# Mutations at the interface of a nanobody and a bacterial cytoplasmic protein

The starting design is a nanobody modelled against a largely helical surface of a bacterial cytoplasmic protein. All structures and outcomes are computed rather than measured, with changes in binding reflecting how a predictive model judges each mutant's interface.

Target sequence: MPTLTINQRLDALLPKLQDARLLSNRGIGNEIGFYIFDYDAEYEPLVQRYVDRLKLQLTSSPSGFASPSLSEQQDRAGSPIQLILLEIDLYKTILDILSERGVLKKAFELEATKGNAALAKTVAPLVRPDQVIAYIQKKLRGDEQLVIMTGVGASWPLLRSHSILNNLHPVLDKIPLVMFFPGSYDGHELRLFDTFKDDNYYRAFPLIPHQQHHL

Starting nanobody: QVQLVESGGALVQPGGSLRLSCAASGFTVRYYSTRWYRQAPGKEREWVAGILAMVDLTSYEDSVKGRFTISRDDARNTVYLQMNSLKPEDTAVYYCAAAFAFGGFDNDKYPYWGQGTQVTVSS

Backbone model:
Amino acid sequence: MPTLTINQRLDALLPKLQDARLLSNRGIGNEIGFYIFDYDAEYEPLVQRYVDRLKLQLTSSPSGFASPSLSEQQDRAGSPIQLILLEIDLYKTILDILSERGVLKKAFELEATKGNAALAKTVAPLVRPDQVIAYIQKKLRGDEQLVIMTGVGASWPLLRSHSILNNLHPVLDKIPLVMFFPGSYDGHELRLFDTFKDDNYYRAFPLIPHQQHHL
Amino acid sequence: QVQLVESGGALVQPGGSLRLSCAASGFTVRYYSTRWYRQAPGKEREWVAGILAMVDLTSYEDSVKGRFTISRDDARNTVYLQMNSLKPEDTAVYYCAAAFAFGGFDNDKYPYWGQGTQVTVSS
Repeated sequence: MPTLTINQRLDALLPKLQDARLLSNRGIGNEIGFYIFDYDAEYEPLVQRYVDRLKLQLTSSPSGFASPSLSEQQDRAGSPIQLILLEIDLYKTILDILSERGVLKKAFELEATKGNAALAKTVAPLVRPDQVIAYIQKKLRGDEQLVIMTGVGASWPLLRSHSILNNLHPVLDKIPLVMFFPGSYDGHELRLFDTFKDDNYYRAFPLIPHQQHHL
Repeated sequence: QVQLVESGGALVQPGGSLRLSCAASGFTVRYYSTRWYRQAPGKEREWVAGILAMVDLTSYEDSVKGRFTISRDDARNTVYLQMNSLKPEDTAVYYCAAAFAFGGFDNDKYPYWGQGTQVTVSS
């Protein structure tokens, strides 16, 4: 049974995310499909560069509005016009919350001088799952077709992936989500950095598994 | 293997300049907050400057503001400390340290430290 390389798995992302069947899958509780792309944390730089390129590919022409002159039938074929997506970088979200509260620079200095335990204790009330979800809700326009979630590793231990996903299901009632997760997910357990058990989480689909099953 | 390696420490005259480098391997500096610390003989290690993961927010200890500049080069996976207008009081071993973003790993330590590079400012 072949194990896919990180590059093979990344190359499969664009066609998979353009597949309407993926966007219509439902979880155990009949919620819209949440997907997890897991990867060894050493590949974080490669994954980030690929996600940046992927976002451009999913949202750019030929589905742009301003191309009526080349083909008359493209007005009818130009629907859907382009994939409307939102990236939620959990680390950037924490930075934005702290900035809105006027404490970002002090938080950075606190971590530098007293360490991340002192930081975590001090800022934990500001970045509880309900605060993070409320911030995310403000960024939603309402017409998004896909949410991409990044910054998972950088947000640990302030945010737990299982908690964020569970609180998002009722908010993203009609919008599928892909979380890029530096660790492992087998459909049952989230393990950050392959070391820290986050929790069991059954309400997502593994996206582009590391190996194909055969019997 | 995760590793940080400092370089660029030297003997320099007062008023001179040095550029320290903190080269990372095994991880990406963009996703970590990187800080410079220094320790003079017989003194406690003190924070000097830092650059936050993912953004260009920098902060400096008061005695080095306006003289020192921290920067990050993602292409070279390296963080720099440009030190201008050096004073004898800046004499110390300089260490870079990285923690995985806000919250990072274990709260009793940064996950990664370099071995240090000596800066000596004297005539």

Numbering runs sequentially along each chain and follows no antibody scheme. The nanobody's CDR3 places F102 among hydrophobic target residues, including L95, F108, L119 and L158. In CDR2, L52, A53, M54, V55, L57 and S59 together cover target Y91, L95, L104 and F108. Binder R35 forms a salt bridge with target E111, while binder Y31 rests against target E44 and Q48. Each mutant is made from, and compared with, the current lead, initially this design.

## G50V and M54R

G50V with M54R is predicted to be roughly neutral, leaving the lead unchanged. In CDR2, valine reaches target F108, which glycine only grazed, but binder R35 loses its contact with that ring. Arginine keeps the methionine's contact with target Y91 and adds a salt bridge to target D89. Gains and losses may offset each other.

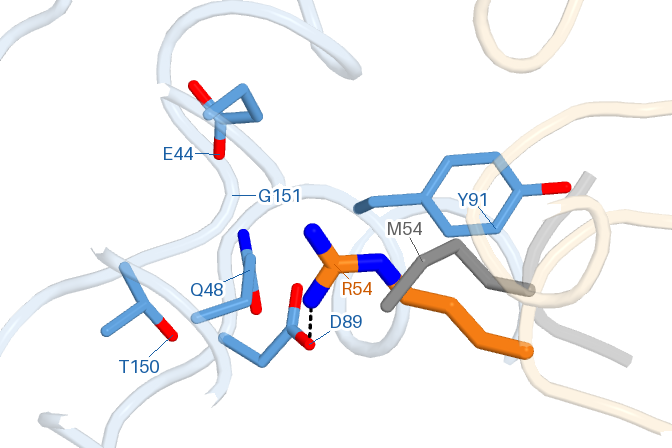
M54R near target D89 and Y91, with the old side chain in gray, the new one in orange and target residues in blue. Dashes in these pictures mark polar contacts in a single prediction; the text goes by what most predictions agree on, which may be fewer bonds.

## G103S and F105R

G103S and F105R are predicted to stabilize the complex, and this mutant becomes the current lead. In CDR3, position 103 stays marginal, while R105 lies against target G115, replacing a phenylalanine that only brushed target N116. Polar side chains may suit this lightly engaged edge better, although neither mutation is tested alone.

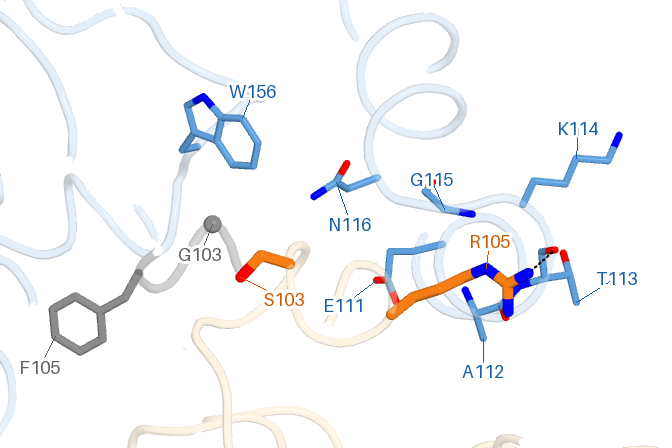
F105R and G103S near target E111, G115, N116 and W156, with the old binder superimposed on the new pose.

## L52W and F102Q

The pair L52W and F102Q is computed to be strongly unfavorable and is discarded. In the lead, L52 meets target L104 and F108, and F102 sits among target Y91, L95, L119 and L158. The mutant cannot be placed reliably, so its contacts are unknown. Tryptophan may be too bulky, and glutamine too polar, for these surroundings.

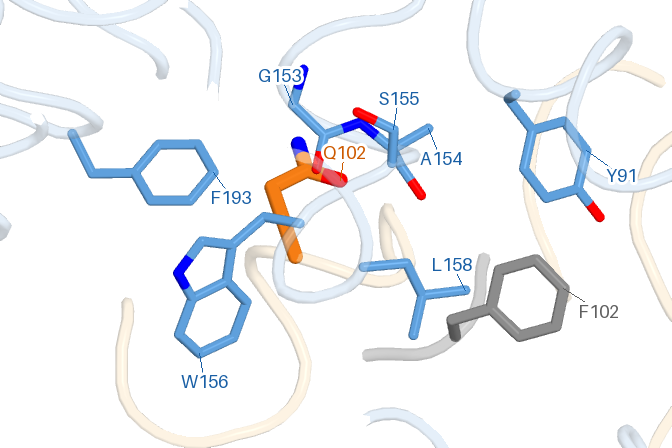
F102Q near target Y91, A154 and L158, with the mutant superimposed on the earlier pose.

## Y32F and F100I

Combining Y32F with F100I is predicted to be deleterious, so the lead stands. F32 engages target E44 and P45, where tyrosine hardly reached. I100 keeps target E44, trades side-chain contact with target G153 and A154 for F193, and makes a backbone hydrogen bond to A154. These plausible contacts do not explain the loss.

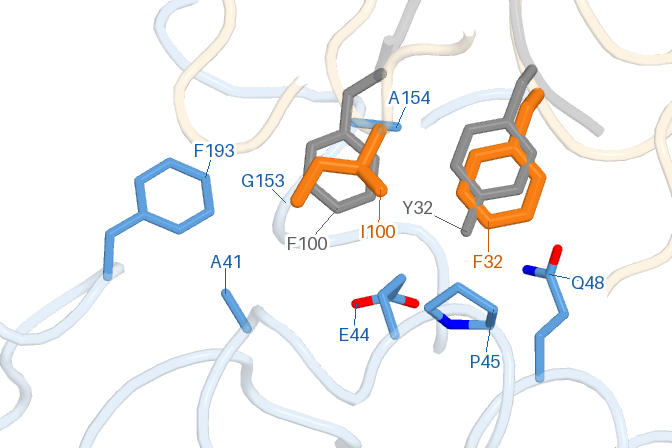
F100I and Y32F beside target E44, P45, A154 and F193.

## S59M and F102A

S59M and F102A are predicted to destabilize the complex and are not kept. Binder position 59 touches target F108 either way. A102 retains target Y91 and gains a backbone hydrogen bond to target A154, but no longer reaches L95, L119 or L158. Vacating this leucine-lined pocket is the likeliest cost.

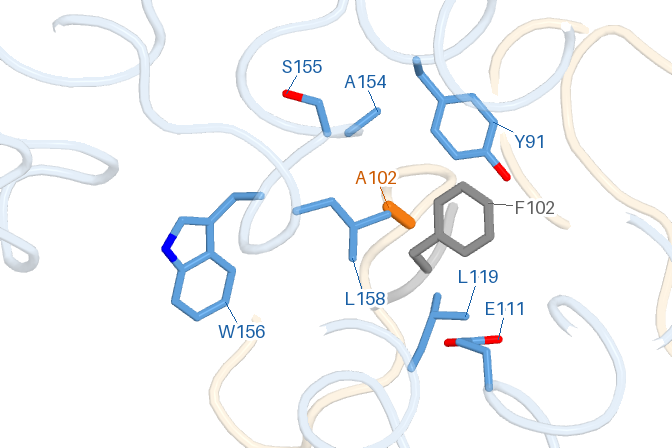
F102A among target Y91, L119, A154 and L158.

## L52T and K109E

L52T with K109E is predicted to be severely deleterious, and the lead is retained. No reliable binding arrangement emerges. Threonine shortens the hydrophobic side chain that met target L104 and F108 and adds a hydroxyl, while glutamate reverses a CDR3 charge that only skimmed target T195. Lost hydrophobic contact is a reasonable inference, but the charge change may contribute.

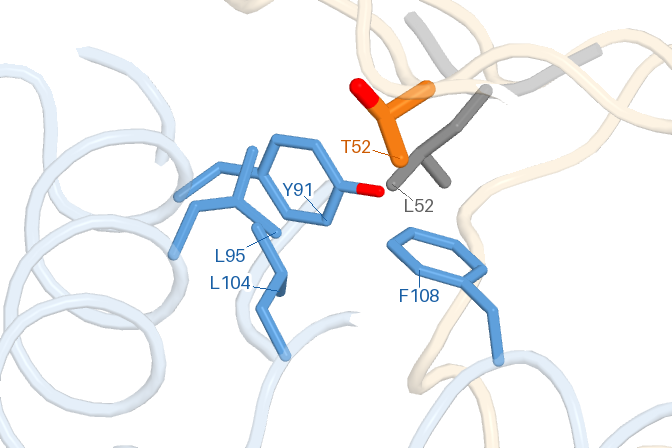
L52T beside target Y91, L95, L104 and F108.

## R35F and M54D

Together, R35F and M54D are computed to be about neutral and are not adopted. F35 gives up the salt bridge to target E111, keeping target F108 and adding A112. D54 leaves target Y91 and pairs with target K92, but also approaches the like charge of target D89. Each position appears to exchange one advantage for another.

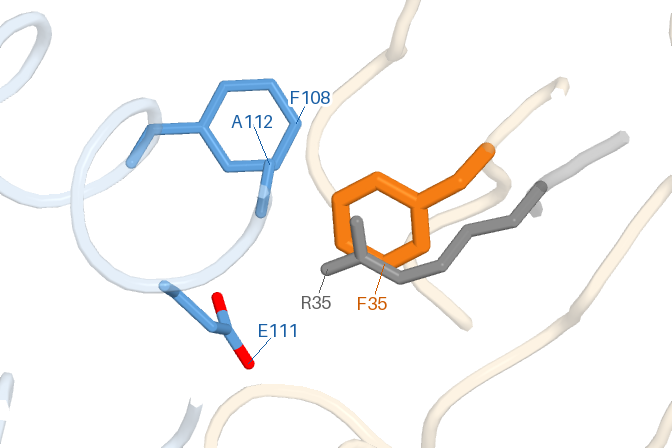
R35F beside target F108, E111 and A112.

## Y31R and A101G

Y31R with A101G is predicted to be beneficial and gives a new lead. Whereas Y31 had only glancing contact with target Q48 and D52, arginine lies along Q48 and forms a salt bridge with D52. G101 largely releases target Y91, and binder S103 gains a backbone hydrogen bond to target E111. Both charge pairing and a more flexible CDR3 could contribute.

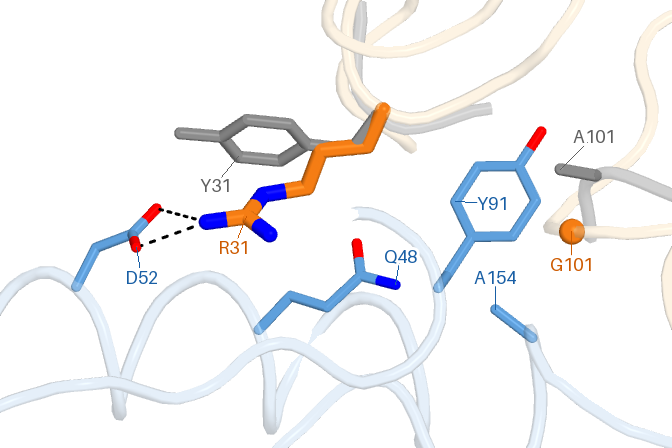
Y31R and A101G with target Q48, D52, Y91 and A154.

## Y32F and N107P

Y32F, now paired with N107P, is computed to be favorable, and both are carried forward. The old residues were peripheral, and neither replacement contacts the target consistently. Elsewhere, binder V2 and F27 gain contacts with target P45 and Q48, respectively, and the backbone of binder A53 hydrogen-bonds to target Y91, though some other CDR2 contacts lapse. The benefit seems indirect, perhaps arising from proline restricting the shape of CDR3.

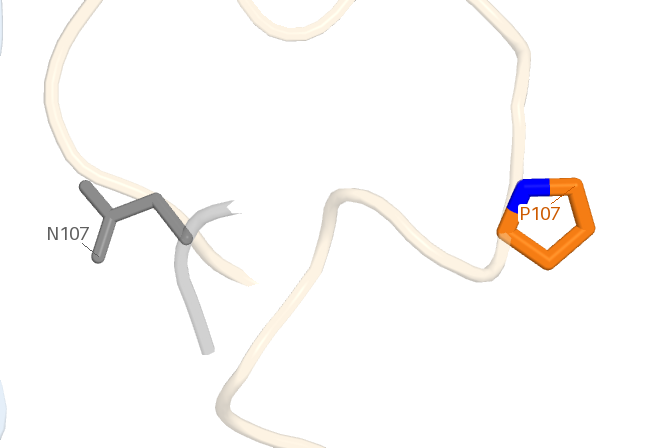
N107P, with the old binder superimposed on the new pose and no target residue near enough to draw.

## V55D and G104P

Introducing V55D and G104P is predicted to destabilize the complex, so neither is kept. Aspartate largely loses the valine's contact with target L95, a poor partner for a charge. Proline, which lacks an amide hydrogen and constrains the backbone, loses the hydrogen bond from G104 to target E111. Either change could account for the result.

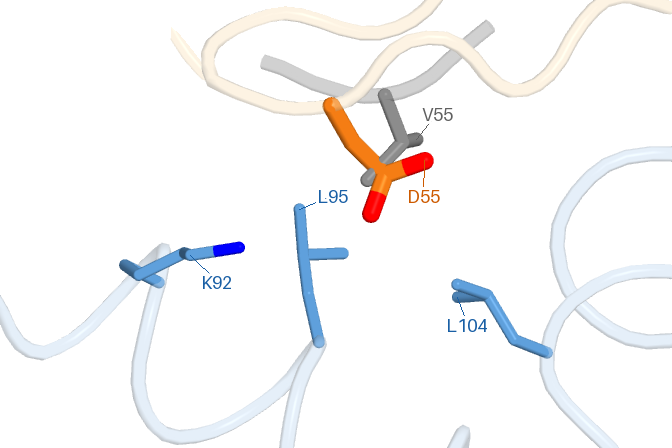
V55D near target K92, L95 and L104.

## L57V and G104L

The L57V and G104L mutant is computed to be unfavorable and is set aside. The shorter V57 holds target L104 and F108 but loses K105. The new leucine in CDR3 keeps the backbone hydrogen bond to target E111 and reaches target F108, while binder R35 loses its salt bridge. The added bulk may disturb its neighbors.

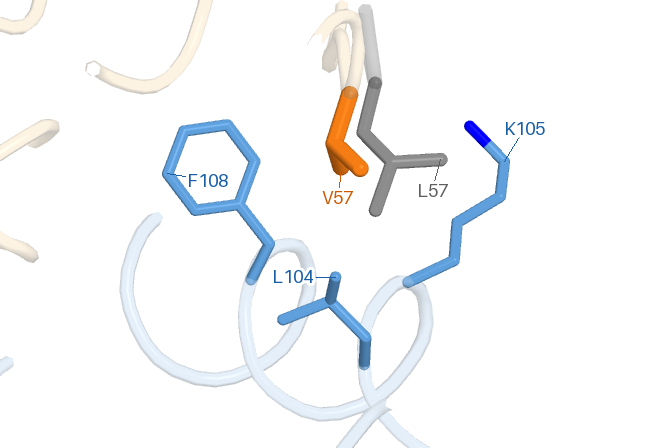
L57V against target L104, K105 and F108.

## M54L and D106T

M54L with D106T is predicted to be deleterious, leaving the lead in place. Leucine meets target Y91 as methionine did, and threonine reaches target W156 from a previously unengaged position. However, binder V2, F27 and F100 lose contacts at target P45 and Q48, which may outweigh the gains made by binder F32 and F102.

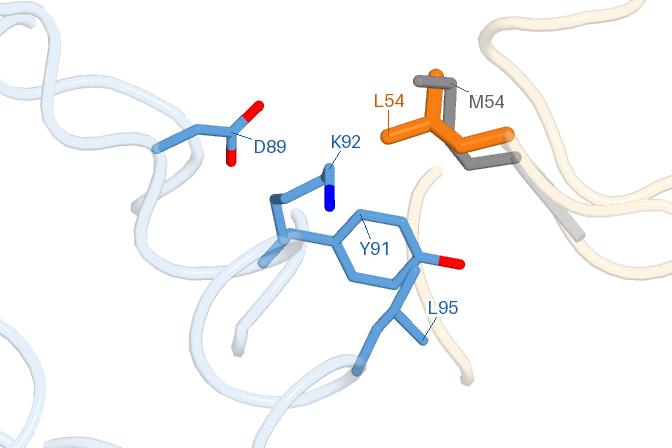
M54L near target D89, Y91, K92 and L95.

## R30S and M54L

Pairing R30S with M54L is also computed to be unfavorable, and both are dropped. Binder position 30 has no lasting contact in either form, while L54 keeps target Y91 and adds K92. Binder G26, F27 and W47 lose contacts with target R49, Q48 and A112, respectively. Two unfavorable results cast suspicion on M54L, but it is never isolated and its own contacts offer no explanation.

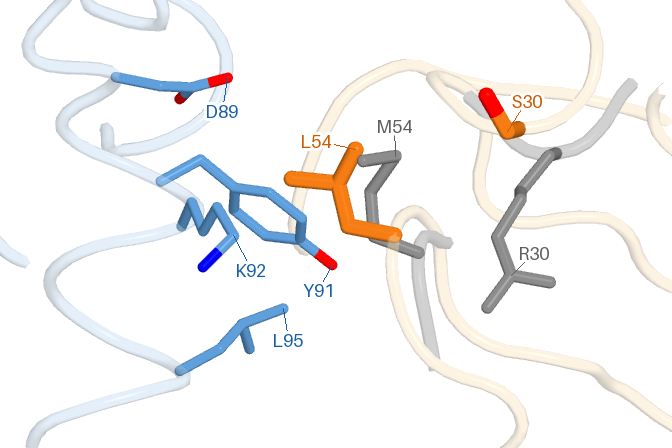
M54L and R30S, shown with target D89, Y91, K92 and L95.

## M54F and F100R

M54F and F100R are predicted to leave stability about the same, and the lead is unchanged. F54 extends from target Y91 to D89, K92 and L95. Binder F100 lay against target E44, P45 and Q48; arginine instead forms salt bridges with E44 and D89 and a hydrogen bond to Q48. The cost of desolvating these charges, with contacts lost at binder F27, W47 and A53, may cancel the gains.

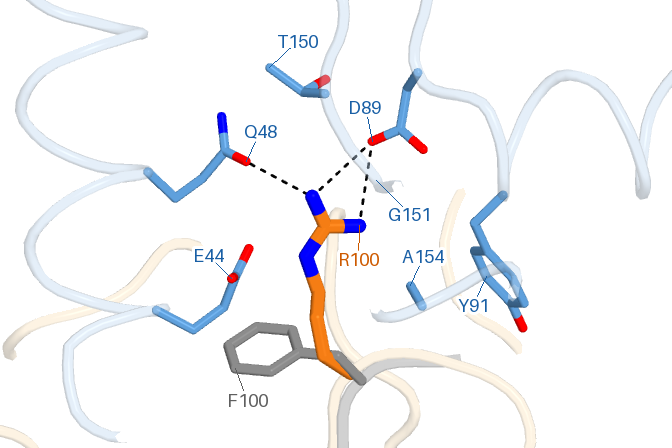
F100R among target E44, Q48, D89 and A154.

## R35L and L52V

R35L with L52V is predicted to be essentially neutral and is not carried forward. L35 loses the arginine's contacts with target F108 and E111, whereas V52 preserves the leucine's contact with F108. The R35 salt bridge again appears dispensable, though a new one between binder R31 and target E87 may compensate.

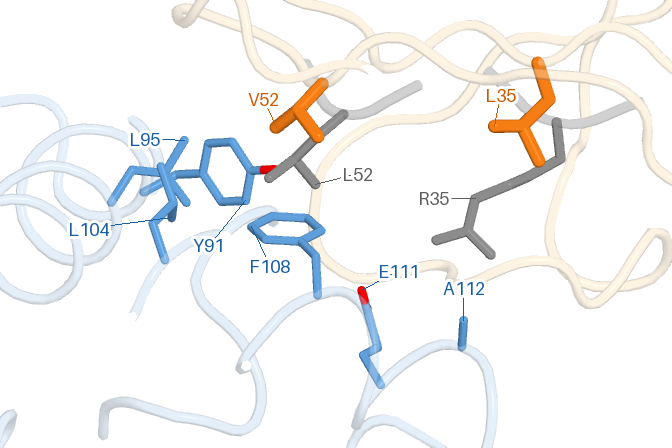
L52V and R35L near target L104, F108 and E111.

## The design with Y31R, Y32F, A101G, G103S, F105R and N107P

The best design overall is the lead established by Y32F and N107P. Its interface is modelled with confidence and is computed to be far more favorable than that of the starting design.

Final nanobody: QVQLVESGGALVQPGGSLRLSCAASGFTVRRFSTRWYRQAPGKEREWVAGILAMVDLTSYEDSVKGRFTISRDDARNTVYLQMNSLKPEDTAVYYCAAAFGFSGRDPDKYPYWGQGTQVTVSS

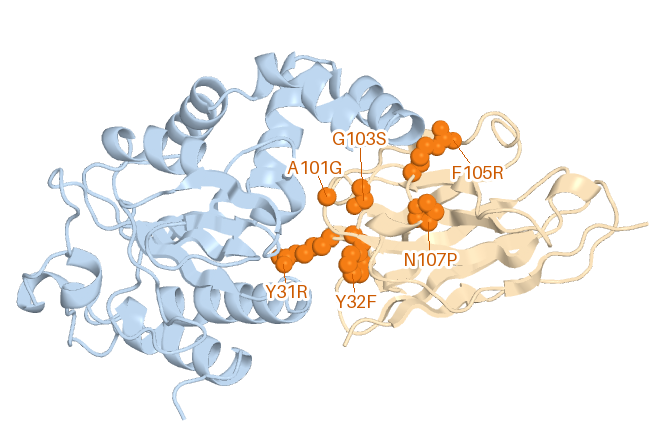
The whole final complex, with the target in pale blue, the binder in pale orange and side chains that differ from the start as orange spheres.

## What the predictions favor

Because the mutations come in pairs, preferences at single positions remain inferences. The predictions favor a hydrophobic center, with binder F102 filling the pocket of target Y91, L95, L119 and L158, and aliphatic residues at binder positions 52, 55 and 57 covering target L95, L104 and F108. Leucine or valine suits position 52, with valine preferred at 55 and leucine at 57.

Around this center, they favor polar contacts: binder R31 with target Q48 and D52, the backbones of binder S103 and G104 with target E111, and binder R105 with the backbone of target T113. Binder F32, G101 and P107 may help through loop shape. Positions 35 and 54 accept varied chemistry, although both mutants carrying L54 fare worse.

The changes to avoid are small or polar residues at binder position 102, tryptophan or threonine at 52, aspartate at 55, and proline or leucine at 104. Extra contacts and salt bridges bring no assured gain in predicted binding, particularly when existing ones are lost elsewhere.